Engineer: The target is the sulfur acceptor protein CsdE: MPAALDELVEELRDADRQERIELLIDLANDLPPLPDRLSHHKDEAHRVPECQSPVFLFLEREGPKVRIFAEVPPEAPTVRGFVCLLVQGLDGATAAEILDVPNDLIQRTGMAELLGMQRASGLAGVLRRLKLMVARAESDDPASN

The starting design is an antibody Fv: VH: QVQLQESGPGLVKPSETLSLTCTVSGFSVSDDDWHWVRQAPGKGLEWLGVILIIGYTIYNTPFTSRLTISVDTSKNQFSLKLSSVTAADTAVYYCARIYDSGFYHWGQGTLVTVSS VL: EIVLTQSPDFQSVTPKEKVTITCRASQSVEKYLHWYQQKPDQSPKLLIKHASQSVSGIPSRFSGSGSGTDFTLTINSLEAEDAATYYCQQSQKLPFTFGQGTKLEIK

The predicted pose of the binder on its target:
């Protein structure tokens, strides 16, 4: 797991319930807006269908590194906070590093204790979707040697 | 089949606390964010605030000092308390839920009158 | 806060006519603009989400368009049951805000 993500996960896990809530809201407020070049490409291919809220993810290759961009509506701060966790923790990581992130990440943050089963499953789906997009982008790269 | 139903007193005296409960059916109150919206007689809709699934509350600016939204998971309910009410707080109060986007689920609304 | 201004405030219309209601935002809401119908003594009902997306169970005569600051709700071939007050609402920025409403009456 990339060091940046590991640090964020530990901070959330080690927080008490009230501190964890406040950290998630802070993360939600820190999610950067989409660059203008991407705001015109919000379509079904970039939507995360696992979320009730209209969450969009974008990947761009920067050499061996993957750049991650996201949009989450302000009306969904809990999703926004988790998506910001992924962006802050994984932006600039390699595809291999992203694919190696444990699928039980939401449990490791302690967020599962704050959520019902259905919402926790939806947020875990954001990570799975991101990993699928990374895997698909790797197979589509004509210069994969 | 998510259903929302407001309940509470229809009459509240000035300076007292307005207290309403929304009962949620067909969905766990612990699994989503929950909103309150009101409408003064003959007027438009006004968003009051939300309690997030994680327990964090966000209130519309005029209400930050008077409004409390809370959840009772054992009863599958969420509640509104508005302190220090005046005649200006007379309205139909709705509980509401966003599904996908926009307020898809609404309660039937309950009229609360603030009068001596 | 983002102010939404609807036009007109009131309109008297004949059945089967096309009706257009506008909503203008004081700053961009992108496509995070929703339309509701409210009949007397009823809860609001979501008609259009994200400026132009259909909602399950809503008649196809209702459509929406626009982005940024200027939005339109269109009712093609108005029916008597469409007599109601219509509201736009933005979810781009907290606090969420509604337009002042447009009341439609059938002649």
């Amino acid at each position: 797991m990339p060091a940046a993500l590991d640090e964020l996960v530990e901070e959330l896990r080690d927080a008490d319930r009230q501190e964890r809530i406040e950290l998630l809201i802070d993360l939600a407020n820190d999610l950067p807006p989409l660059p203008d070049r991407l705001s015109h490409h919000k379509d079904e291919a970039h939507r995360v269908p696992e979320c009730q809220s209209p969450v969009f993810l974008f990947l761009e290759r920067e050499g061996p590194k993957v750049r991650i961009f996201a949009e989450v509506p302000p009306e969904a701060p809990t999703v926004r906070g988790f998506v910001c966790l992924l962006v802050q923790g994984l932006d600039g990581a390699t595809a291999a590093e992203i694919l190696d992130v444990p699928n039980d990440l939401i449990q490791r943050t302690g967020m599962a204790e704050l959520l019902g089963m259905q919402r926790a499953s939806g947020l875990a789906g954001v990570l799975r979707r991101l990993k699928l997009m990374v895997a698909r982008a790797e197979s589509d790269d004509p210069a994969s040697n | 089949q998510v259903q929302l139903q407001e309940s509470g007193p229809g009459l509240v005296k000035p300076s007292e606390t307005l207290s309403l409960t929304c009962t949620v059916s067909g969905f766990s109150v612990s699994d989503d964010d929950w909103h309150w919206v009101r409408q003064a007689p003959g007027k438009g809709l006004e968003w009051l605030g939300v309690i997030l699934i994680i327990g964090y509350t966000i209130y519309n600016t005029p209400f930050t000092s008077r409004l409390t939204i809370s959840v009772d998971t054992s009863k599958n309910q969420f509640s509104l308390k508005l302190s220090s009410v005046t005649a200006a707080d007379t309205a139909v109060y709705y509980c509401a839920r966003i599904y996908d986007s926009g307020f898809y689920h609404w309660g039937q609304g309950t009229l609360v009158t603030v009068s001596s | 806060e983002i102010v939404l201004t609807q036009s007109p405030d009131f309109q008297s219309v004949t059945p089967k006519e096309k009706v257009t209601i506008t909503c203008r935002a004081s700053q961009s809401v992108e496509k995070y603009l929703h339309w509701y119908q409210q009949k007397p003594d009823q809860s609001p009902k979501l008609l259009i989400k994200h400026a132009s997306q259909s909602v399950s169970g809503i008649p196809s005569r209702f459509s929406g368009s626009g982005s940024g600051t200027d939005f339109t709700l269109t009712i093609n071939s108005l029916e008597a049951e469409d007599a109601a007050t219509y509201y736009c609402q933005q979810s781009q920025k907290l606090p969420f805000t509604f337009g002042q409403g447009t009341k439609l009456e059938i002649k």

How does it sit?

Analyst: Every structure and binding outcome here is predicted from modeled complexes, not measured. H: and L: mark the antibody's heavy and light chains, each numbered sequentially, and target residues have no prefix.

CDR-H2 covers a largely hydrophobic patch, with H:Ile54 against Ile21, Leu24, Ile25, Thr78 and Leu114, flanked by H:Ile53 and H:Tyr56. H:Asp32 forms a salt bridge with Arg119, as does H:Asp100 with Arg47. CDR-H3 and CDR-L3 meet around Glu75.

Engineer: How would you describe the impact of H:Ile54→Tyr on binding?

Analyst: Strongly negative, most likely. Isoleucine fits among those helix side chains, whereas the mutant has no reliable docking arrangement. A long aromatic ring with a polar tip is probably too much for that space.

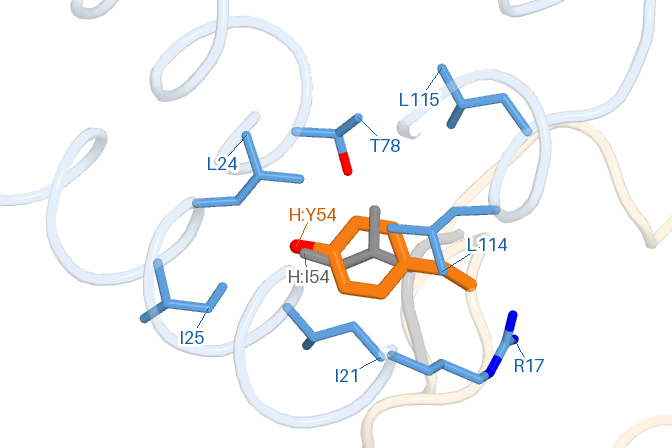
H:Ile54→Tyr near Ile21, Ile25, Thr78 and Leu114, with the old side chain gray, the new one orange and target residues blue. The close-ups each come from a single predicted structure, whose polar contacts are dashed; a bond that most other predictions lack is treated as absent in the text.

Engineer: Any binding benefit from H:Arg97→Glu?

Analyst: None. It's predicted to be a major liability. This CDR-H3 arginine hydrogen-bonds to Gln52, and with glutamate the antibody cannot be placed with confidence. Losing the donor and reversing the charge may both contribute.

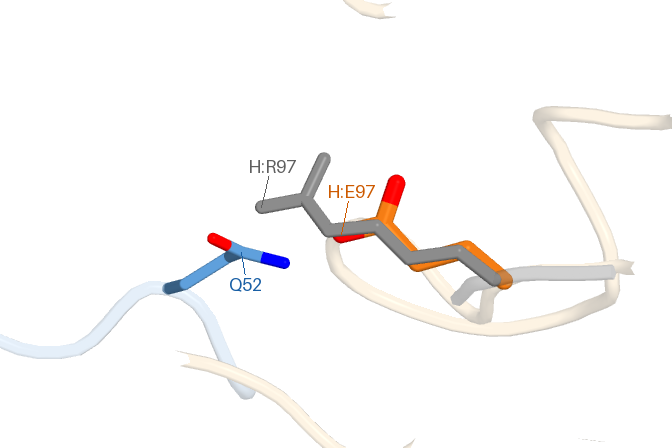
H:Arg97→Glu beside the target's Gln52.

Engineer: If we introduced H:Tyr56→Met, should we expect the binder to improve?

Analyst: No, expect a decline. The CDR-H2 tyrosine lies against Ile21 and Ile25. Methionine may give up the ring's broad surface without adding anything in return, though the mutant's pose is too uncertain to show that.

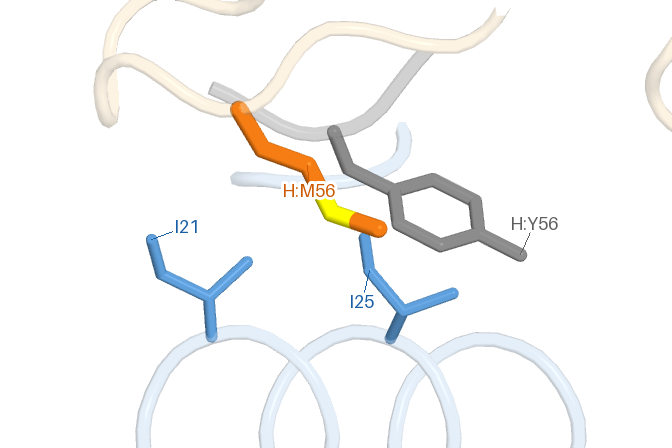
H:Tyr56→Met beside the target's Ile21 and Ile25.

Engineer: How would you describe the impact of H:Ser30→Met?

Analyst: Negligible, most likely. This CDR-H1 serine only grazes Leu115 and Gly116. The mutant makes a backbone-to-backbone hydrogen bond with Gly116, which doesn't involve the methionine side chain. The start remains the working design.

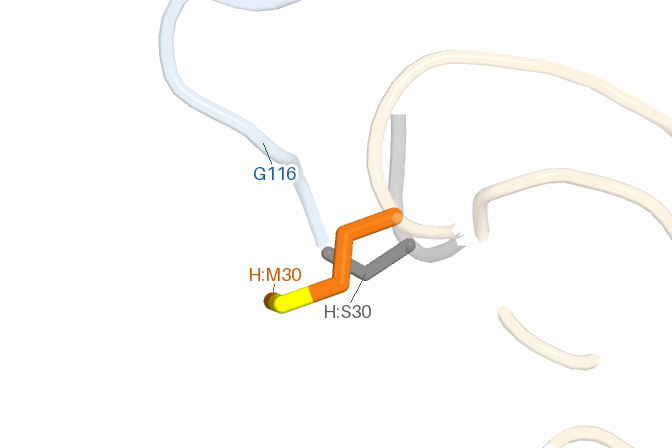
H:Ser30→Met beside the target's Gly116.

Engineer: Any binding benefit from H:Ile53→Val?

Analyst: Yes, a predicted benefit. Valine keeps isoleucine's contacts with Thr78, Leu115 and Arg119, while H:Asp31 gains hydrogen bonds to the backbone of Gln118 and Arg119. Trimming a carbon from CDR-H2 may let neighboring CDR-H1 settle closer. This mutant becomes the working design.

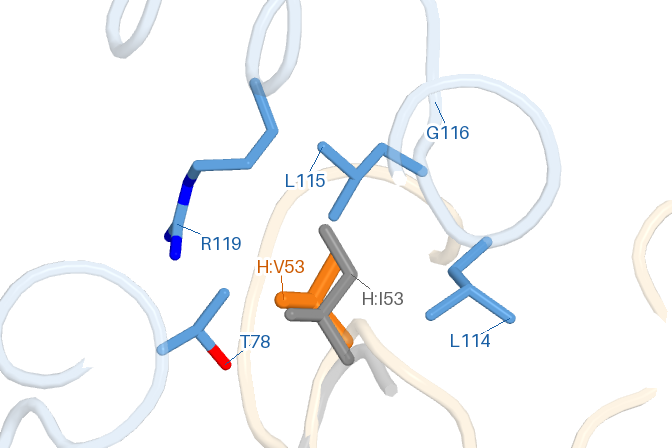
H:Ile53→Val among the target's Thr78, Leu115 and Arg119.

Engineer: If we introduced H:Ser30→Tyr + H:Val53→Lys, should we expect improvement?

Analyst: No, expect a steep decline. In the working design, H:Ser30 shares a backbone hydrogen bond with Gly116, and H:Val53 nestles against Thr78, Leu115 and Arg119. The mutant finds no convincing placement. Lysine crowded beside a positive arginine is a plausible cause, but the two mutations aren't tested separately.

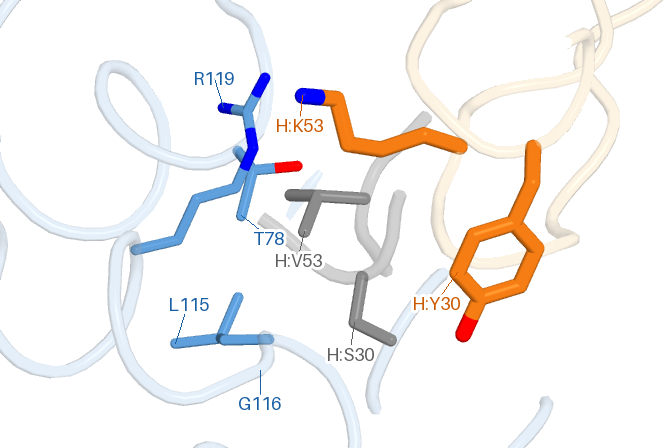
H:Ser30→Tyr + H:Val53→Lys near the target's Thr78, Leu115, Gly116 and Arg119.

Engineer: What impact would H:Ser30→Arg + L:Ser91→Ala have on binding?

Analyst: Positive, most likely. In place of serine's backbone bond to Gly116, H:Arg30 hydrogen-bonds to the backbone of Leu114 and Leu115 and lies along Leu115 and Gly116. Arginine is well suited to reaching exposed carbonyls at a helix end.

In CDR-L3, L:Ala91 loses serine's hydrogen bond to Glu75 but still touches that residue. Neither mutation can take the credit alone, and both enter the working design.

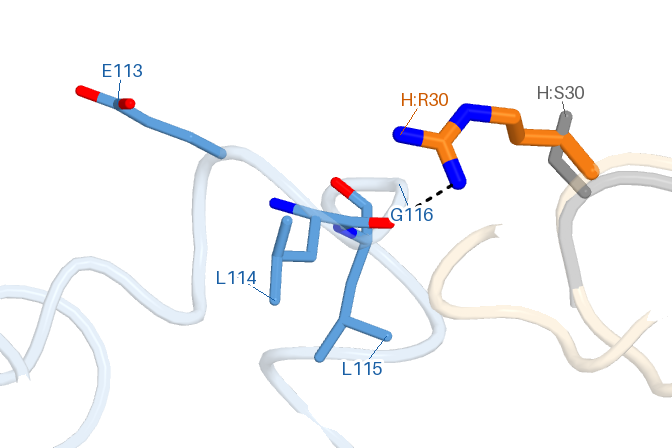
H:Ser30→Arg beside the target's Glu113, Leu114, Leu115 and Gly116.

Engineer: Any binding benefit from H:Asp33→Asn?

Analyst: None. It's a severe predicted liability. This CDR-H1 aspartate only brushes Glu75, Pro77 and Thr78, yet the mutant has no dependable pose. Those contacts don't explain the loss. Since asparagine is nearly the same size, the negative charge may matter.

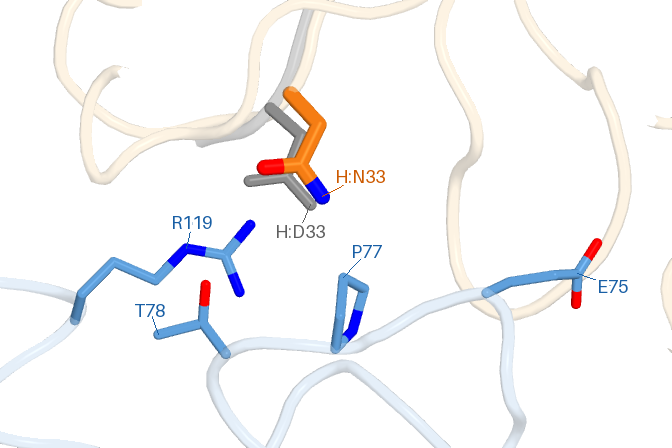
H:Asp33→Asn near the target's Glu75, Pro77, Thr78 and Arg119.

Engineer: If we introduced H:Tyr56→Lys, should we expect the binder to improve?

Analyst: Yes, improvement expected. Lysine preserves the packing against Ile21 and Ile25 and adds a salt bridge with Glu22. Its carbon chain seems to stand in for the ring, while its charged tip supplies something methionine cannot. The working design takes this mutation.

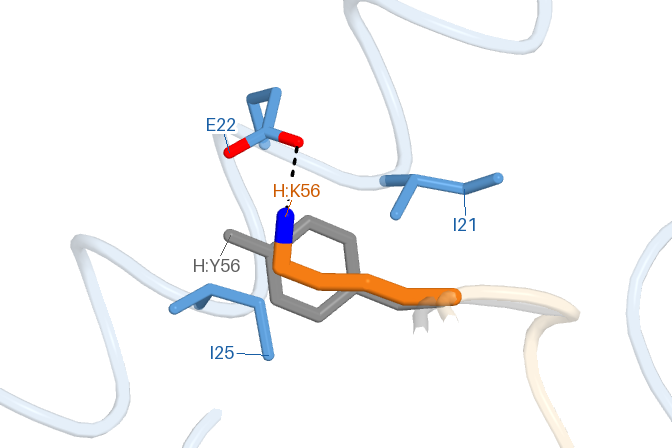
H:Tyr56→Lys beside the target's Ile21, Glu22 and Ile25.

Engineer: How would you describe the impact of H:Asp33→Arg + L:His34→Phe?

Analyst: Very negative, most likely. Beforehand, H:Asp33 skims Glu75, Pro77 and Thr78, and L:His34 in CDR-L1 hydrogen-bonds to Glu75. Afterward, the binding geometry is unresolved. Phenylalanine cannot make that bond, and arginine adds bulk and reverses the charge, so either or both could be responsible.

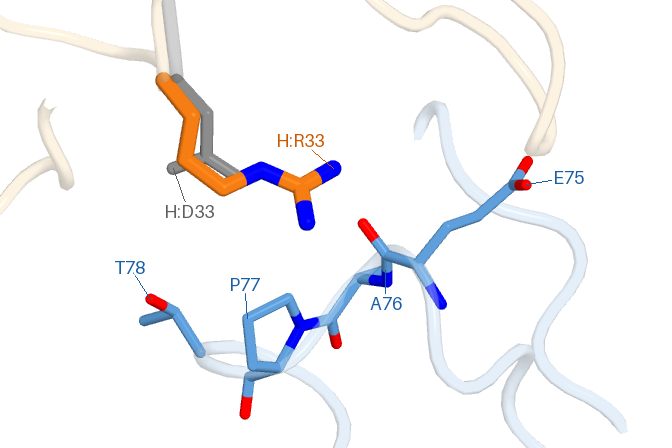
H:Asp33→Arg, laid onto the earlier design's pose, near the target's Glu75, Ala76, Pro77 and Thr78.

Engineer: Any binding benefit from L:Leu94→Phe?

Analyst: Yes, a predicted gain. The CDR-L3 leucine makes no lasting contact, while phenylalanine reaches Pro77. Aromatic faces pair well with proline rings, which may explain it. Elsewhere, H:Asp32 gains a hydrogen bond to Gln52 and H:Tyr99 loses its packing there. The mutation joins the working design.

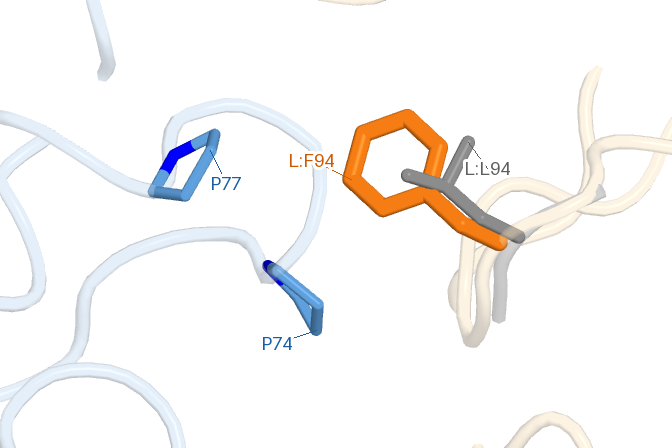
L:Leu94→Phe beside the target's Pro74 and Pro77.

Engineer: With H:Arg97→Tyr, should we expect the binder to improve?

Analyst: No, expect a decline. Arginine's hydrogen bond to Gln52 disappears, and tyrosine finds no consistent partner on the target. Together with the glutamate mutant, this suggests that the position needs arginine's reach, its charge or both.

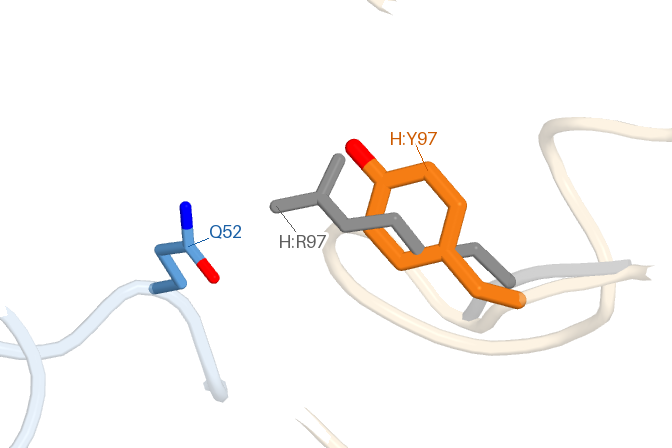
H:Arg97→Tyr beside the target's Gln52.

Engineer: How would you describe the impact of L:Tyr32→Trp?

Analyst: Negligible, most likely. The CDR-L1 tyrosine rests on Pro73 and Pro74. Tryptophan keeps those contacts and also touches Glu71, and H:Tyr99 returns to Gln52, but L:Lys31 loses its salt bridge with Glu71. The gains and the loss may cancel. The working design keeps tyrosine.

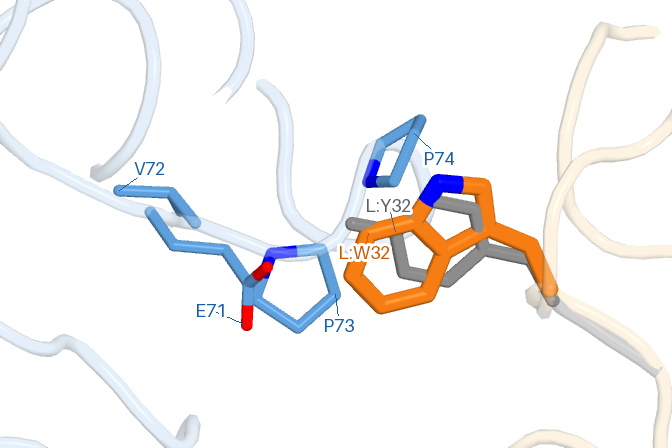
L:Tyr32→Trp along the target's Glu71, Val72, Pro73 and Pro74.

Engineer: Any binding benefit from H:Ile54→Pro?

Analyst: None. It's a large liability in the prediction. Isoleucine touches Ile21, Ile25, Thr78 and Leu114, while proline reaches only Ile21. H:Arg30 also loses its hydrogen bonds to Leu114 and Leu115 and its packing against Leu115.

A new salt bridge from H:Asp33 to Arg119 and renewed contact between H:Tyr99 and Gln52 don't compensate. Proline probably underfills the patch and may distort the loop.

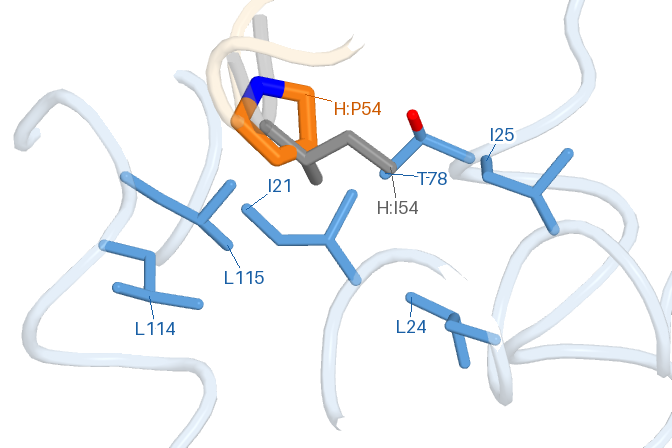
H:Ile54→Pro near the target's Ile21, Ile25, Thr78, Leu114 and Leu115.

Engineer: Which design ranks best overall?

Analyst: The one carrying H:Ser30→Arg + H:Ile53→Val + H:Tyr56→Lys + L:Ser91→Ala + L:Leu94→Phe: VH: QVQLQESGPGLVKPSETLSLTCTVSGFSVRDDDWHWVRQAPGKGLEWLGVILVIGKTIYNTPFTSRLTISVDTSKNQFSLKLSSVTAADTAVYYCARIYDSGFYHWGQGTLVTVSS VL: EIVLTQSPDFQSVTPKEKVTITCRASQSVEKYLHWYQQKPDQSPKLLIKHASQSVSGIPSRFSGSGSGTDFTLTINSLEAEDAATYYCQQAQKFPFTFGQGTKLEIK

Its predicted binding is far better than the start's, and its interface is modeled with confidence.

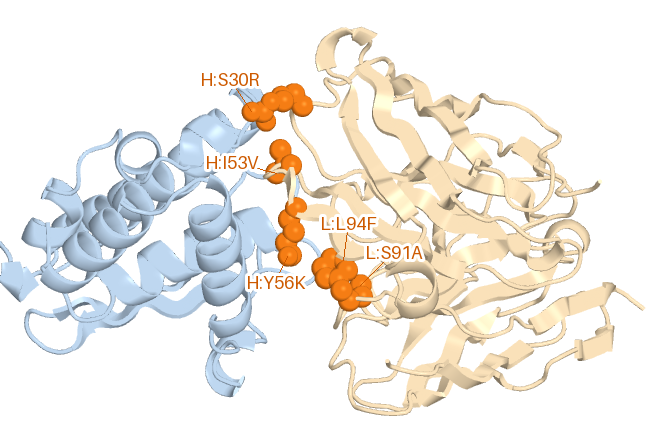
The whole final complex, with the target pale blue, the binder pale orange and side chains that differ from the start as orange spheres.

Engineer: So what does CsdE want from a binder?

Analyst: The predictions favor closely fitted, branched hydrophobic residues in CDR-H2, with H:Ile54 on the Ile21, Ile25 and Leu114 patch and the smaller H:Val53 beside it. At the rim, they favor H:Lys56, which both packs and pairs with Glu22. The target's prolines suit aromatics: L:Phe94 on Pro77, and L:Tyr32 or tryptophan on Pro73 and Pro74.

Among polar residues, they favor keeping H:Arg97 for Gln52 and H:Asp33 despite its sparse contacts. The best model also has H:Asp31 and H:Asp32 engaging Arg119, and L:His34 bonded to Glu75. H:Arg30 and L:Ala91 are supported only as a pair.

They argue against tyrosine or proline in place of H:Ile54, methionine in place of H:Lys56, and glutamate or tyrosine in place of H:Arg97. Lysine in place of H:Val53 is suspect, though seen only in a double mutant. Avoid replacing H:Asp33, where even asparagine is predicted to be very costly.